Engineer: The target is AcpK, a polyketide biosynthesis acyl-carrier protein from Bacillus subtilis: MDKQRIFEVLITNICEVLPELDGHRFEPEDQLVELGADSVDRAEIITMVLEDLSLKIPRIELSGVKNIGELAEVLYDKVQSA

The starting design is an antibody Fv: VH: QVQLQQSRAELARPGASVKMSCKASGYTFTVIFIQWVKQRPGQALEWIGYISLYRGTTKNNQKFKDKATLTADKSSSTAYMQLSSLTSDDSAVYYCARTHGDISYWGQGTTLTVSS VL: DIVLTQSPAILSVTPGDSVSLSCRASQSVSYLLHWYQQRSHESPRLLITYASDLASGIPSRFSGNGSGTDFTLNINSVETEDFGMYFCQQNLNGSYTFGGGTKLEIK

Folding the sequences together gives this model.
């Protein structure tokens, strides 16, 4: 699974939780909080993405990312290591 | 080209239920949400609700929560709407729609006629 | 619930006229306001999304502006194919609301 596909999985789950963003032009610099995701939304998005990628990792391993681009990069690295 | 193909016109009696379908095909992007919309002759559009073809989650307009049940089959990319306890007020054209950014796709509509 | 109020209800014009249609929201919908055209016996057609972005395949004589609660659809030099109904629609928090519509008819 390449980086573009992982970014698509991330965007799909963002839109599932925040339907008004369906069709929004996502940039790697976008931050979930700035897109309107509260802490419950962000946890739900992460949980759904990990399920879709078949990743069994604690959410703490995704802490510290600043934007959706960094999140996709970390997810990509975890998928390659699994 | 994305296409939303809706099921045939329905004729029903008061008190019955009907189930109509909306099949999505030909898409160049992920089809996540299908919207359902009611329009009585000469009247405005009324939003019924949506269903996610990705996760199966739904959201209904409160007005329709006891009238319309939304379901989906992800493997066939098909959304369904069941209308229950039909009355003459349910006679309308029902559309399914998919909007993604600056592109919007609408089904051709399914006409429901409720008569005794 | 968010209410969208469109005015005027009916607008009678001659081809070549330029017109503006209004949509007002009962509370802010930010930029999440969209415009549709519906000709007789047809499905709605998206014209403008996110208040001002022209939808794919729509002629440039259509434009939109506004944010928050007050929105306008502009048609520069109305053509005969433009007659029909126009609806605004909002999707804040994923819920749709449609306005009551403006009928654009030939004078």

Where does it sit?

Analyst: Across a largely acidic patch, where target helix residues Thr12, Cys15 and Glu16 lead into a loop carrying Pro19, Glu20, Asp22 and Gly23, with Met48 and Asp52 nearby. Numbering is sequential along each chain. Every structure and binding effect here is a model's prediction, not an experimental finding.

Engineer: How does binding shift with phenylalanine in place of heavy-chain Tyr50 and glutamate in place of heavy-chain Arg98?

Analyst: Predicted binding shifts sharply downward. The tyrosine packs on target Pro19 and the arginine forms a salt bridge with target Asp22, but the mutant has no reliable pose. Glutamate may repel that aspartate, though the two changes can't be separated.

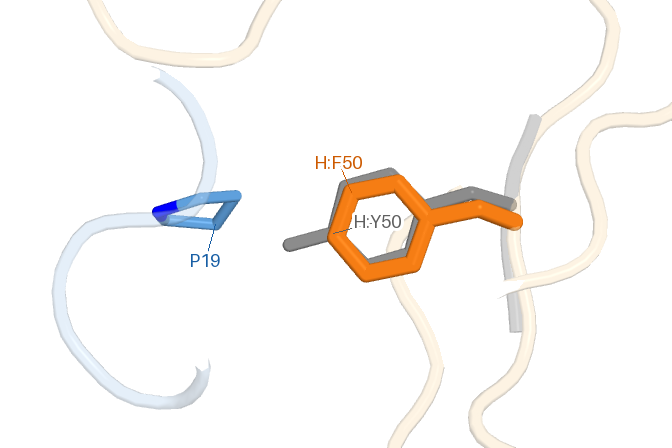
Phenylalanine in place of heavy-chain Tyr50 near target Pro19, with the old side chain gray, the new one orange and the target blue. Here and below, any dashes link polar atoms that lie close in one sampled model; a bond that most other predictions lack is treated as absent in the text.

Engineer: Should valine in place of heavy-chain Tyr54 bind worse than the start?

Analyst: Yes, it is predicted to be far worse. Tyrosine rests on target Thr12 and hydrogen-bonds to target Asp52. Valine is shorter and has no hydroxyl, which may be why no convincing pose emerges.

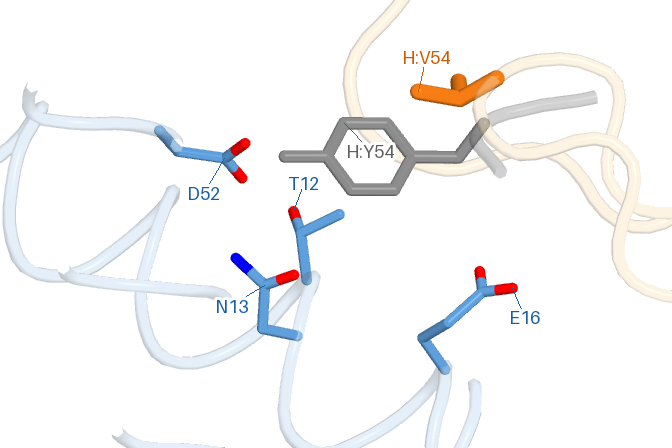
Valine in place of heavy-chain Tyr54, near target Thr12 and Asp52.

Engineer: What's your verdict on leucine in place of heavy-chain Phe33?

Analyst: A large hindrance, as modelled. The ring lies against target Cys15, Glu16, Pro19 and Asp22, while the mutant's placement is uncertain. A branched side chain probably can't cover the helix and loop as a flat ring does.

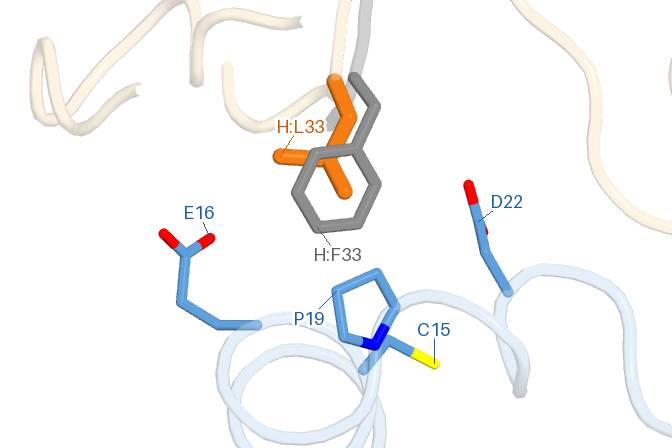
Leucine in place of heavy-chain Phe33, near target Cys15, Glu16, Pro19 and Asp22.

Engineer: Would I regret ordering tyrosine in place of heavy-chain Arg55?

Analyst: Probably; computed binding gets much worse. On the target, arginine forms salt bridges with Glu51 and Asp52, hydrogen-bonds to Asn13 and the Met48 backbone, and packs against Glu16 and Met48. The mutant finds no dependable pose, plausibly because this acidic corner needs the positive charge.

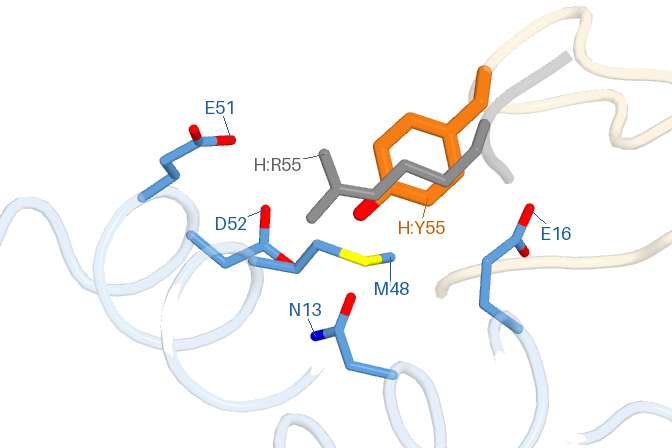
Tyrosine in place of heavy-chain Arg55, near target Asn13, Met48, Glu51 and Asp52.

Engineer: What happens with asparagine in place of light-chain Leu32?

Analyst: Predicted binding gets weaker. Leucine leans on target Glu20, whose side chain has a nonpolar stem. Polar asparagine may suit that less well, but its pose is too uncertain to tell.

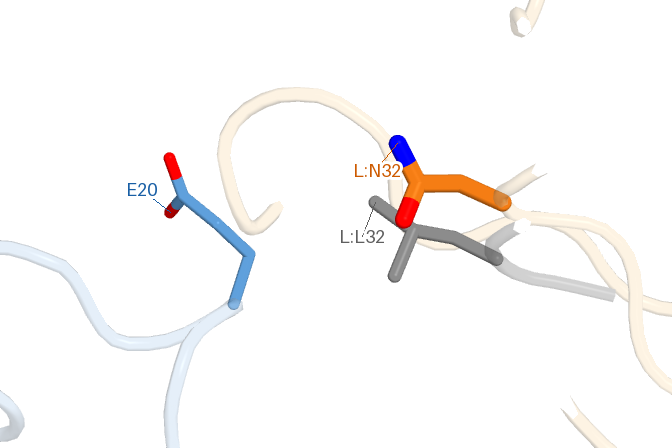
Asparagine in place of light-chain Leu32, near target Glu20.

Engineer: Would aspartate in place of heavy-chain Gly101 give me a better binder?

Analyst: No, a much worse one by prediction. Glycine only grazes target Asp22 and Gly23, and the mutant has no trustworthy pose. Extra negative charge near that target aspartate is a possible cause.

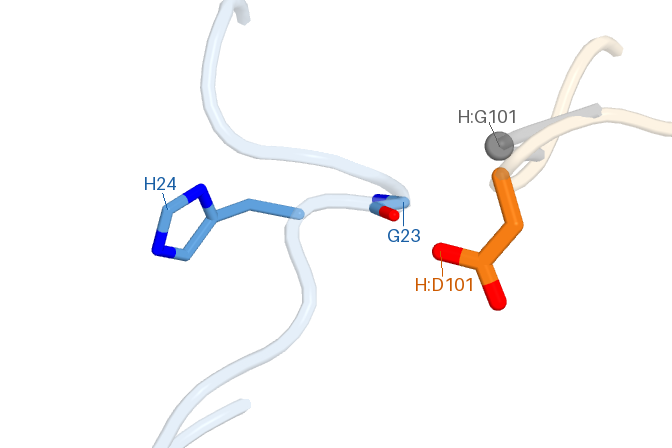
Aspartate in place of heavy-chain Gly101, near target Gly23 and His24.

Engineer: Does binding shift with serine in place of heavy-chain Arg98?

Analyst: It shifts strongly upward in the model, making this the best design so far. Serine gives up the salt bridge to target Asp22 and holds no lasting contact itself. Heavy-chain Tyr50 loosens from target Pro19, and heavy-chain Arg55 loses its bonds to target Glu51 and the Met48 backbone. However, light-chain Tyr50 now packs on target Gly23 and hydrogen-bonds to the backbone there and at target Glu20. Removing the bulky arginine may let the loop settle against the light chain.

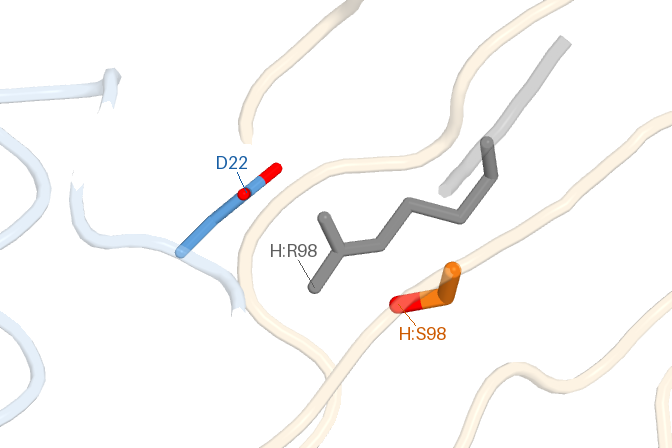
Serine in place of heavy-chain Arg98, near target Asp22.

Engineer: With that serine kept, should arginine in place of heavy-chain Tyr54 bind worse?

Analyst: Yes, far worse is the expectation. The tyrosine packs on target Thr12 and Asp52 and hydrogen-bonds to the latter. Arginine could in principle pair with the aspartate, yet no credible pose results, suggesting that shape matters here.

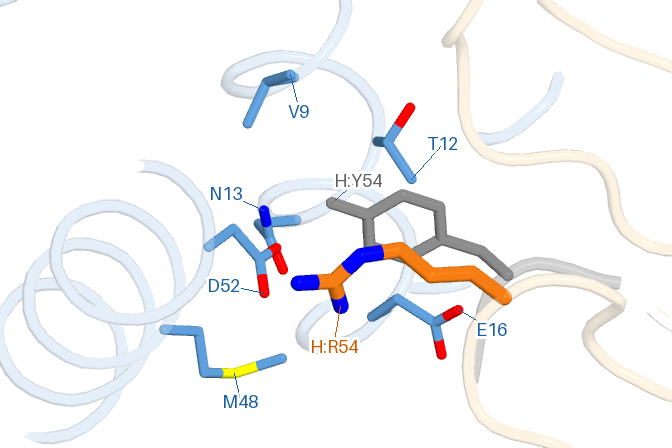
Arginine in place of heavy-chain Tyr54, near target Thr12, Glu16 and Asp52.

Engineer: Is proline in place of light-chain Gly94 a help or a hindrance?

Analyst: A major hindrance to predicted binding. Glycine just brushes target Pro19 and Glu20, and the mutant can't be placed reliably. Contacts explain little; proline may force the antibody loop out of shape.

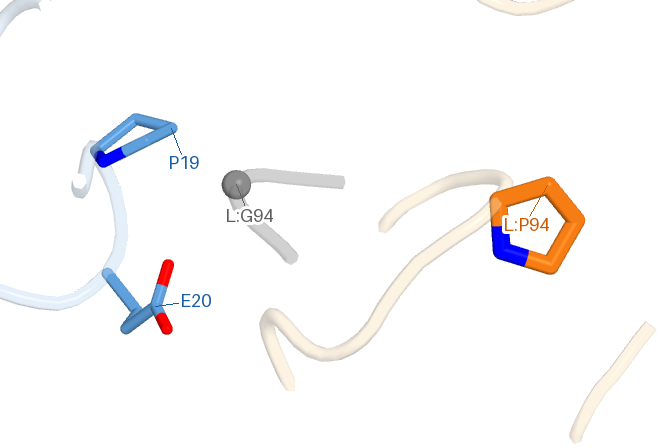
Proline in place of light-chain Gly94, near target Pro19 and Glu20.

Engineer: Would I regret isoleucine in place of heavy-chain Phe33 with glutamate in place of heavy-chain Asp102?

Analyst: Probably; modelled binding falls steeply. The ring spans target Cys15 to Asp22, and the binder's aspartate forms a salt bridge with target Arg25. The mutant has no clear pose. Losing the ring fits the leucine result, but either change could contribute.

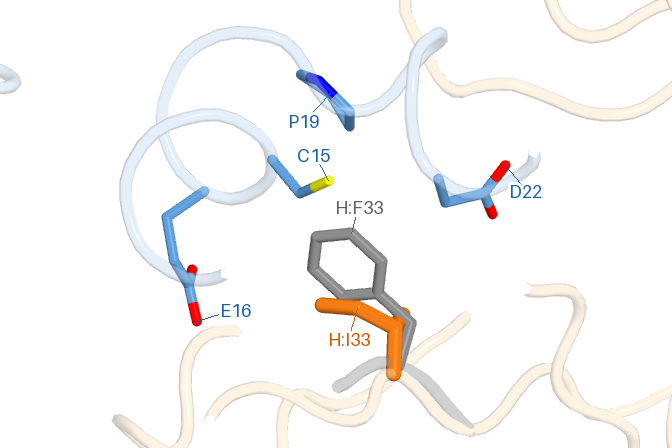
Isoleucine in place of heavy-chain Phe33, near target Cys15, Glu16, Pro19 and Asp22.

Engineer: What happens with glutamine in place of heavy-chain Gly101 and glycine in place of heavy-chain Asp102?

Analyst: Predicted binding improves, and this becomes the best design so far. Where glycine only skimmed the target loop, glutamine packs on target Arg25 and Phe26 and hydrogen-bonds to the latter's backbone. The new glycine trades the salt bridge for a backbone-to-backbone hydrogen bond with target Gly23, and heavy-chain His100 gains a hydrogen bond to target Glu8. A closer fit seems to outweigh the lost charge pair, though the credit belongs to both changes together.

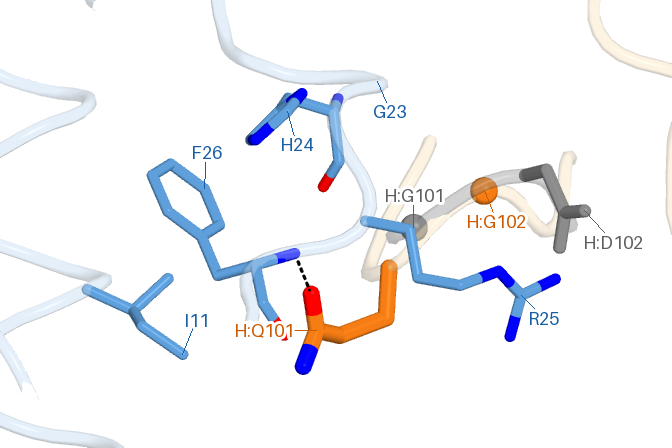
Glutamine in place of heavy-chain Gly101 and glycine in place of heavy-chain Asp102, near target Gly23, Arg25 and Phe26.

Engineer: Building on that, would serine in place of heavy-chain Thr99 and valine in place of heavy-chain Gly102 give a better binder?

Analyst: No, a far worse one, as computed. Threonine packs on target Gly23 and glycine bonds to its backbone; neither replacement keeps a steady contact. The pose moves, picking up packing on target Glu8, Val9 and Ile11 while heavy-chain Ile32 leaves target Thr12 and Cys15, and heavy-chain Phe33 also leaves that cysteine. Either change might spoil the fit.

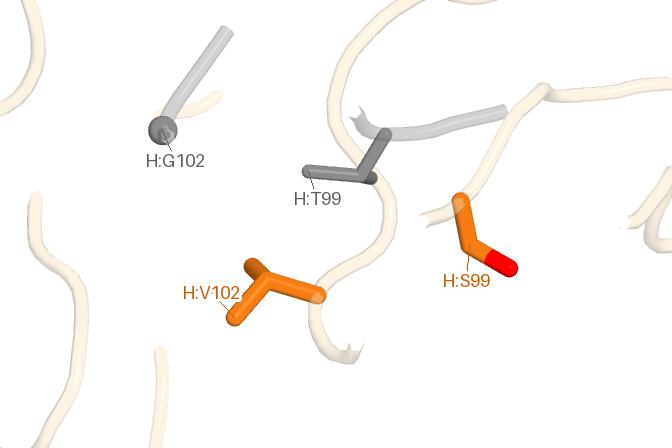
Serine in place of heavy-chain Thr99 and valine in place of heavy-chain Gly102, with the old binder laid onto the new pose.

Engineer: How does binding shift with tryptophan in place of heavy-chain Tyr54 and threonine in place of light-chain Asn91?

Analyst: Far downward, the model predicts. The tyrosine holds target Thr12 and Asp52, while the asparagine packs on target Glu20 and hydrogen-bonds to its backbone. With both replaced, the pose is unresolved and the blame can't be divided.

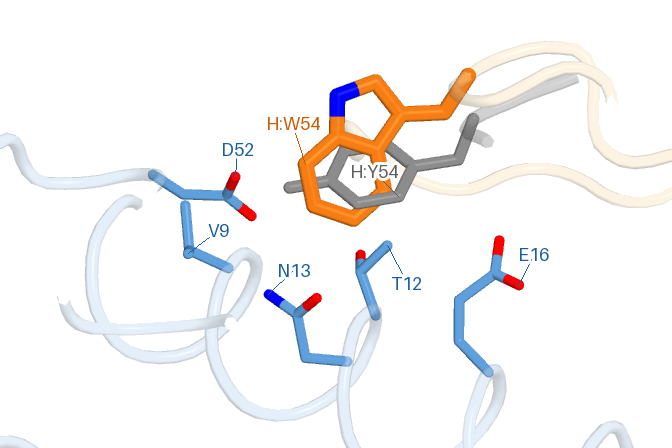
Tryptophan in place of heavy-chain Tyr54, near target Thr12 and Asp52.

Engineer: Should asparagine in place of heavy-chain Tyr54 bind worse than the best design so far?

Analyst: Yes, it is expected to be much worse. Asparagine still packs on target Thr12 but loses both the packing and the hydrogen bond at target Asp52. Tyrosine apparently has the length and shape to reach both.

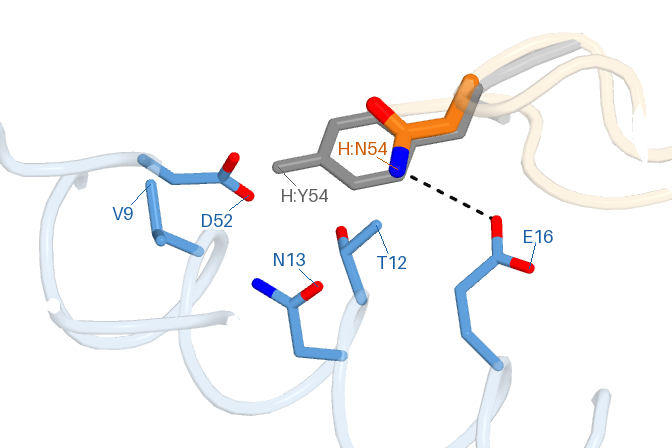
Asparagine in place of heavy-chain Tyr54, near target Thr12 and Asp52.

Engineer: Your verdict on methionine in place of heavy-chain Tyr50 and leucine in place of heavy-chain Gln101?

Analyst: A large predicted hindrance. Methionine packs on target Pro19, which the tyrosine now hardly reaches. But leucine, lacking an amide, loses glutamine's backbone bond to target Phe26 and its packing on target Arg25 and Phe26. The pose shifts, and heavy-chain Ile32 and Phe33 lose contacts too. Neither change is isolated.

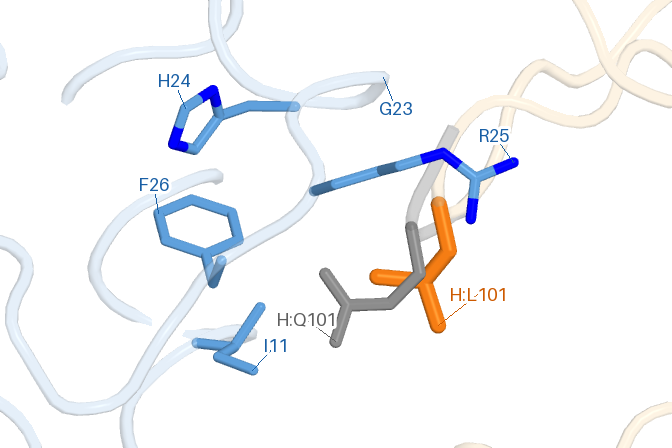
Leucine in place of heavy-chain Gln101, near target Arg25 and Phe26.

Engineer: Would I regret asparagine in place of heavy-chain Tyr50 with valine in place of heavy-chain Thr57?

Analyst: Probably; expected binding drops a long way. Valine lacks the hydroxyl with which threonine can bond to target Glu16, and asparagine loses even the faint touch on target Pro19. Heavy-chain His100 also loses its bond to target Glu8, and heavy-chain Gln101 its packing on target Phe26. The missing hydroxyl is a plausible cause, but isn't tested alone.

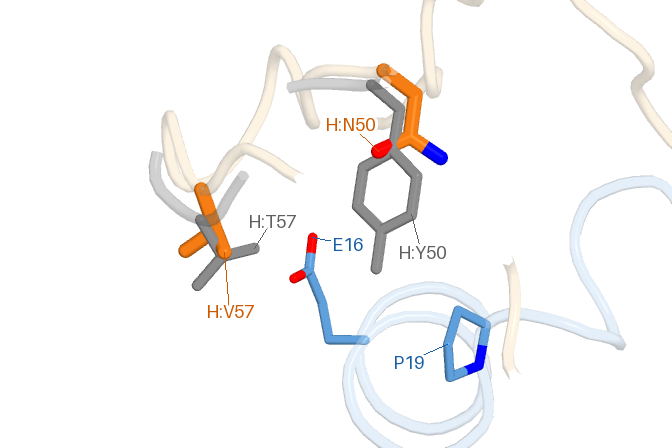
Asparagine in place of heavy-chain Tyr50 and valine in place of heavy-chain Thr57, near target Glu16 and Pro19.

Engineer: What happens with histidine in place of light-chain Tyr50?

Analyst: Modelled binding gets weaker. Tyrosine hydrogen-bonds to the backbone of target Glu20, Gly23 and His24, and packs on the last two. Histidine keeps only the packing on target His24, probably because it is too short for those bonds.

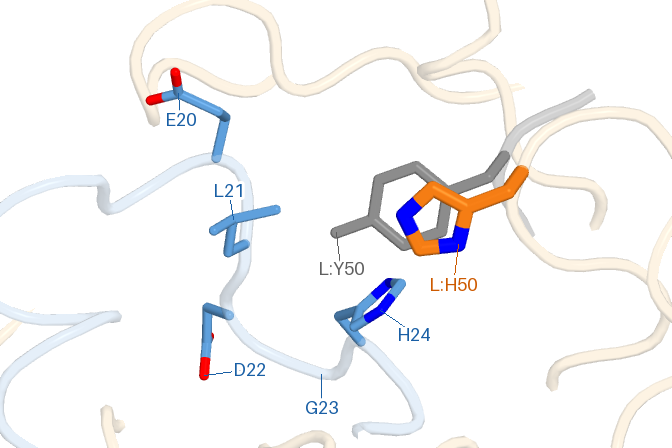
Histidine in place of light-chain Tyr50, near target Glu20, Gly23 and His24.

Engineer: Would serine in place of light-chain Asn93 give me a better binder?

Analyst: No, about an equivalent one in the predictions, so it isn't kept. Both residues merely graze target Pro19 and Glu20, leaving little to gain or lose.

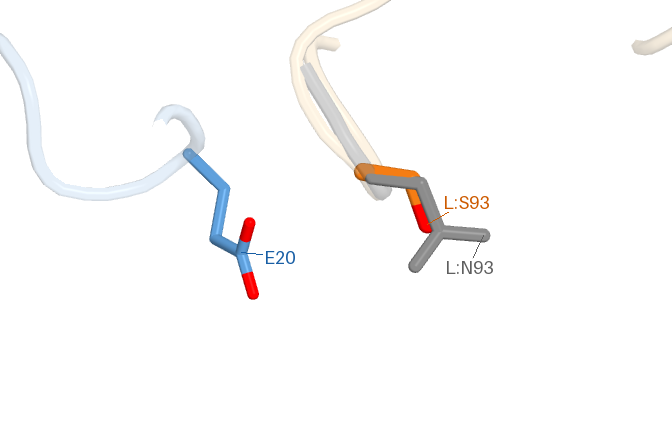
Serine in place of light-chain Asn93, near target Glu20.

Engineer: Which design is best overall?

Analyst: The one with heavy-chain Ser98, Gln101 and Gly102. It has a confidently modelled interface and is predicted to bind far better than the start: VH: QVQLQQSRAELARPGASVKMSCKASGYTFTVIFIQWVKQRPGQALEWIGYISLYRGTTKNNQKFKDKATLTADKSSSTAYMQLSSLTSDDSAVYYCASTHQGISYWGQGTTLTVSS VL: DIVLTQSPAILSVTPGDSVSLSCRASQSVSYLLHWYQQRSHESPRLLITYASDLASGIPSRFSGNGSGTDFTLNINSVETEDFGMYFCQQNLNGSYTFGGGTKLEIK

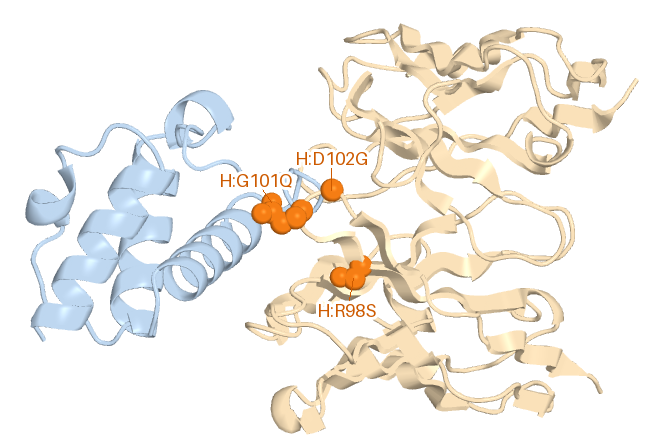
The final complex, with the target pale blue, the binder pale orange and side chains that differ from the start as orange spheres.

Engineer: So what does this target want?

Analyst: Along its helices, the predictions favor an aromatic ring at heavy-chain 33, tyrosine at heavy-chain 54 reaching target Thr12 and Asp52, and arginine at heavy-chain 55. Hydroxyls at heavy-chain 52 and 57 bond to target Glu16.

Along its loop, they favor hydrogen bonds to the backbone, from light-chain Tyr50 and Asn91 and the heavy-chain Gln101 and Gly102 pair, with nonpolar light-chain Leu32 against target Glu20. A small, neutral serine suits heavy-chain 98, even at the cost of a salt bridge.

They argue against added negative charge near target Asp22, proline at light-chain 94, and replacing the rings that carry the interface, even with similar side chains.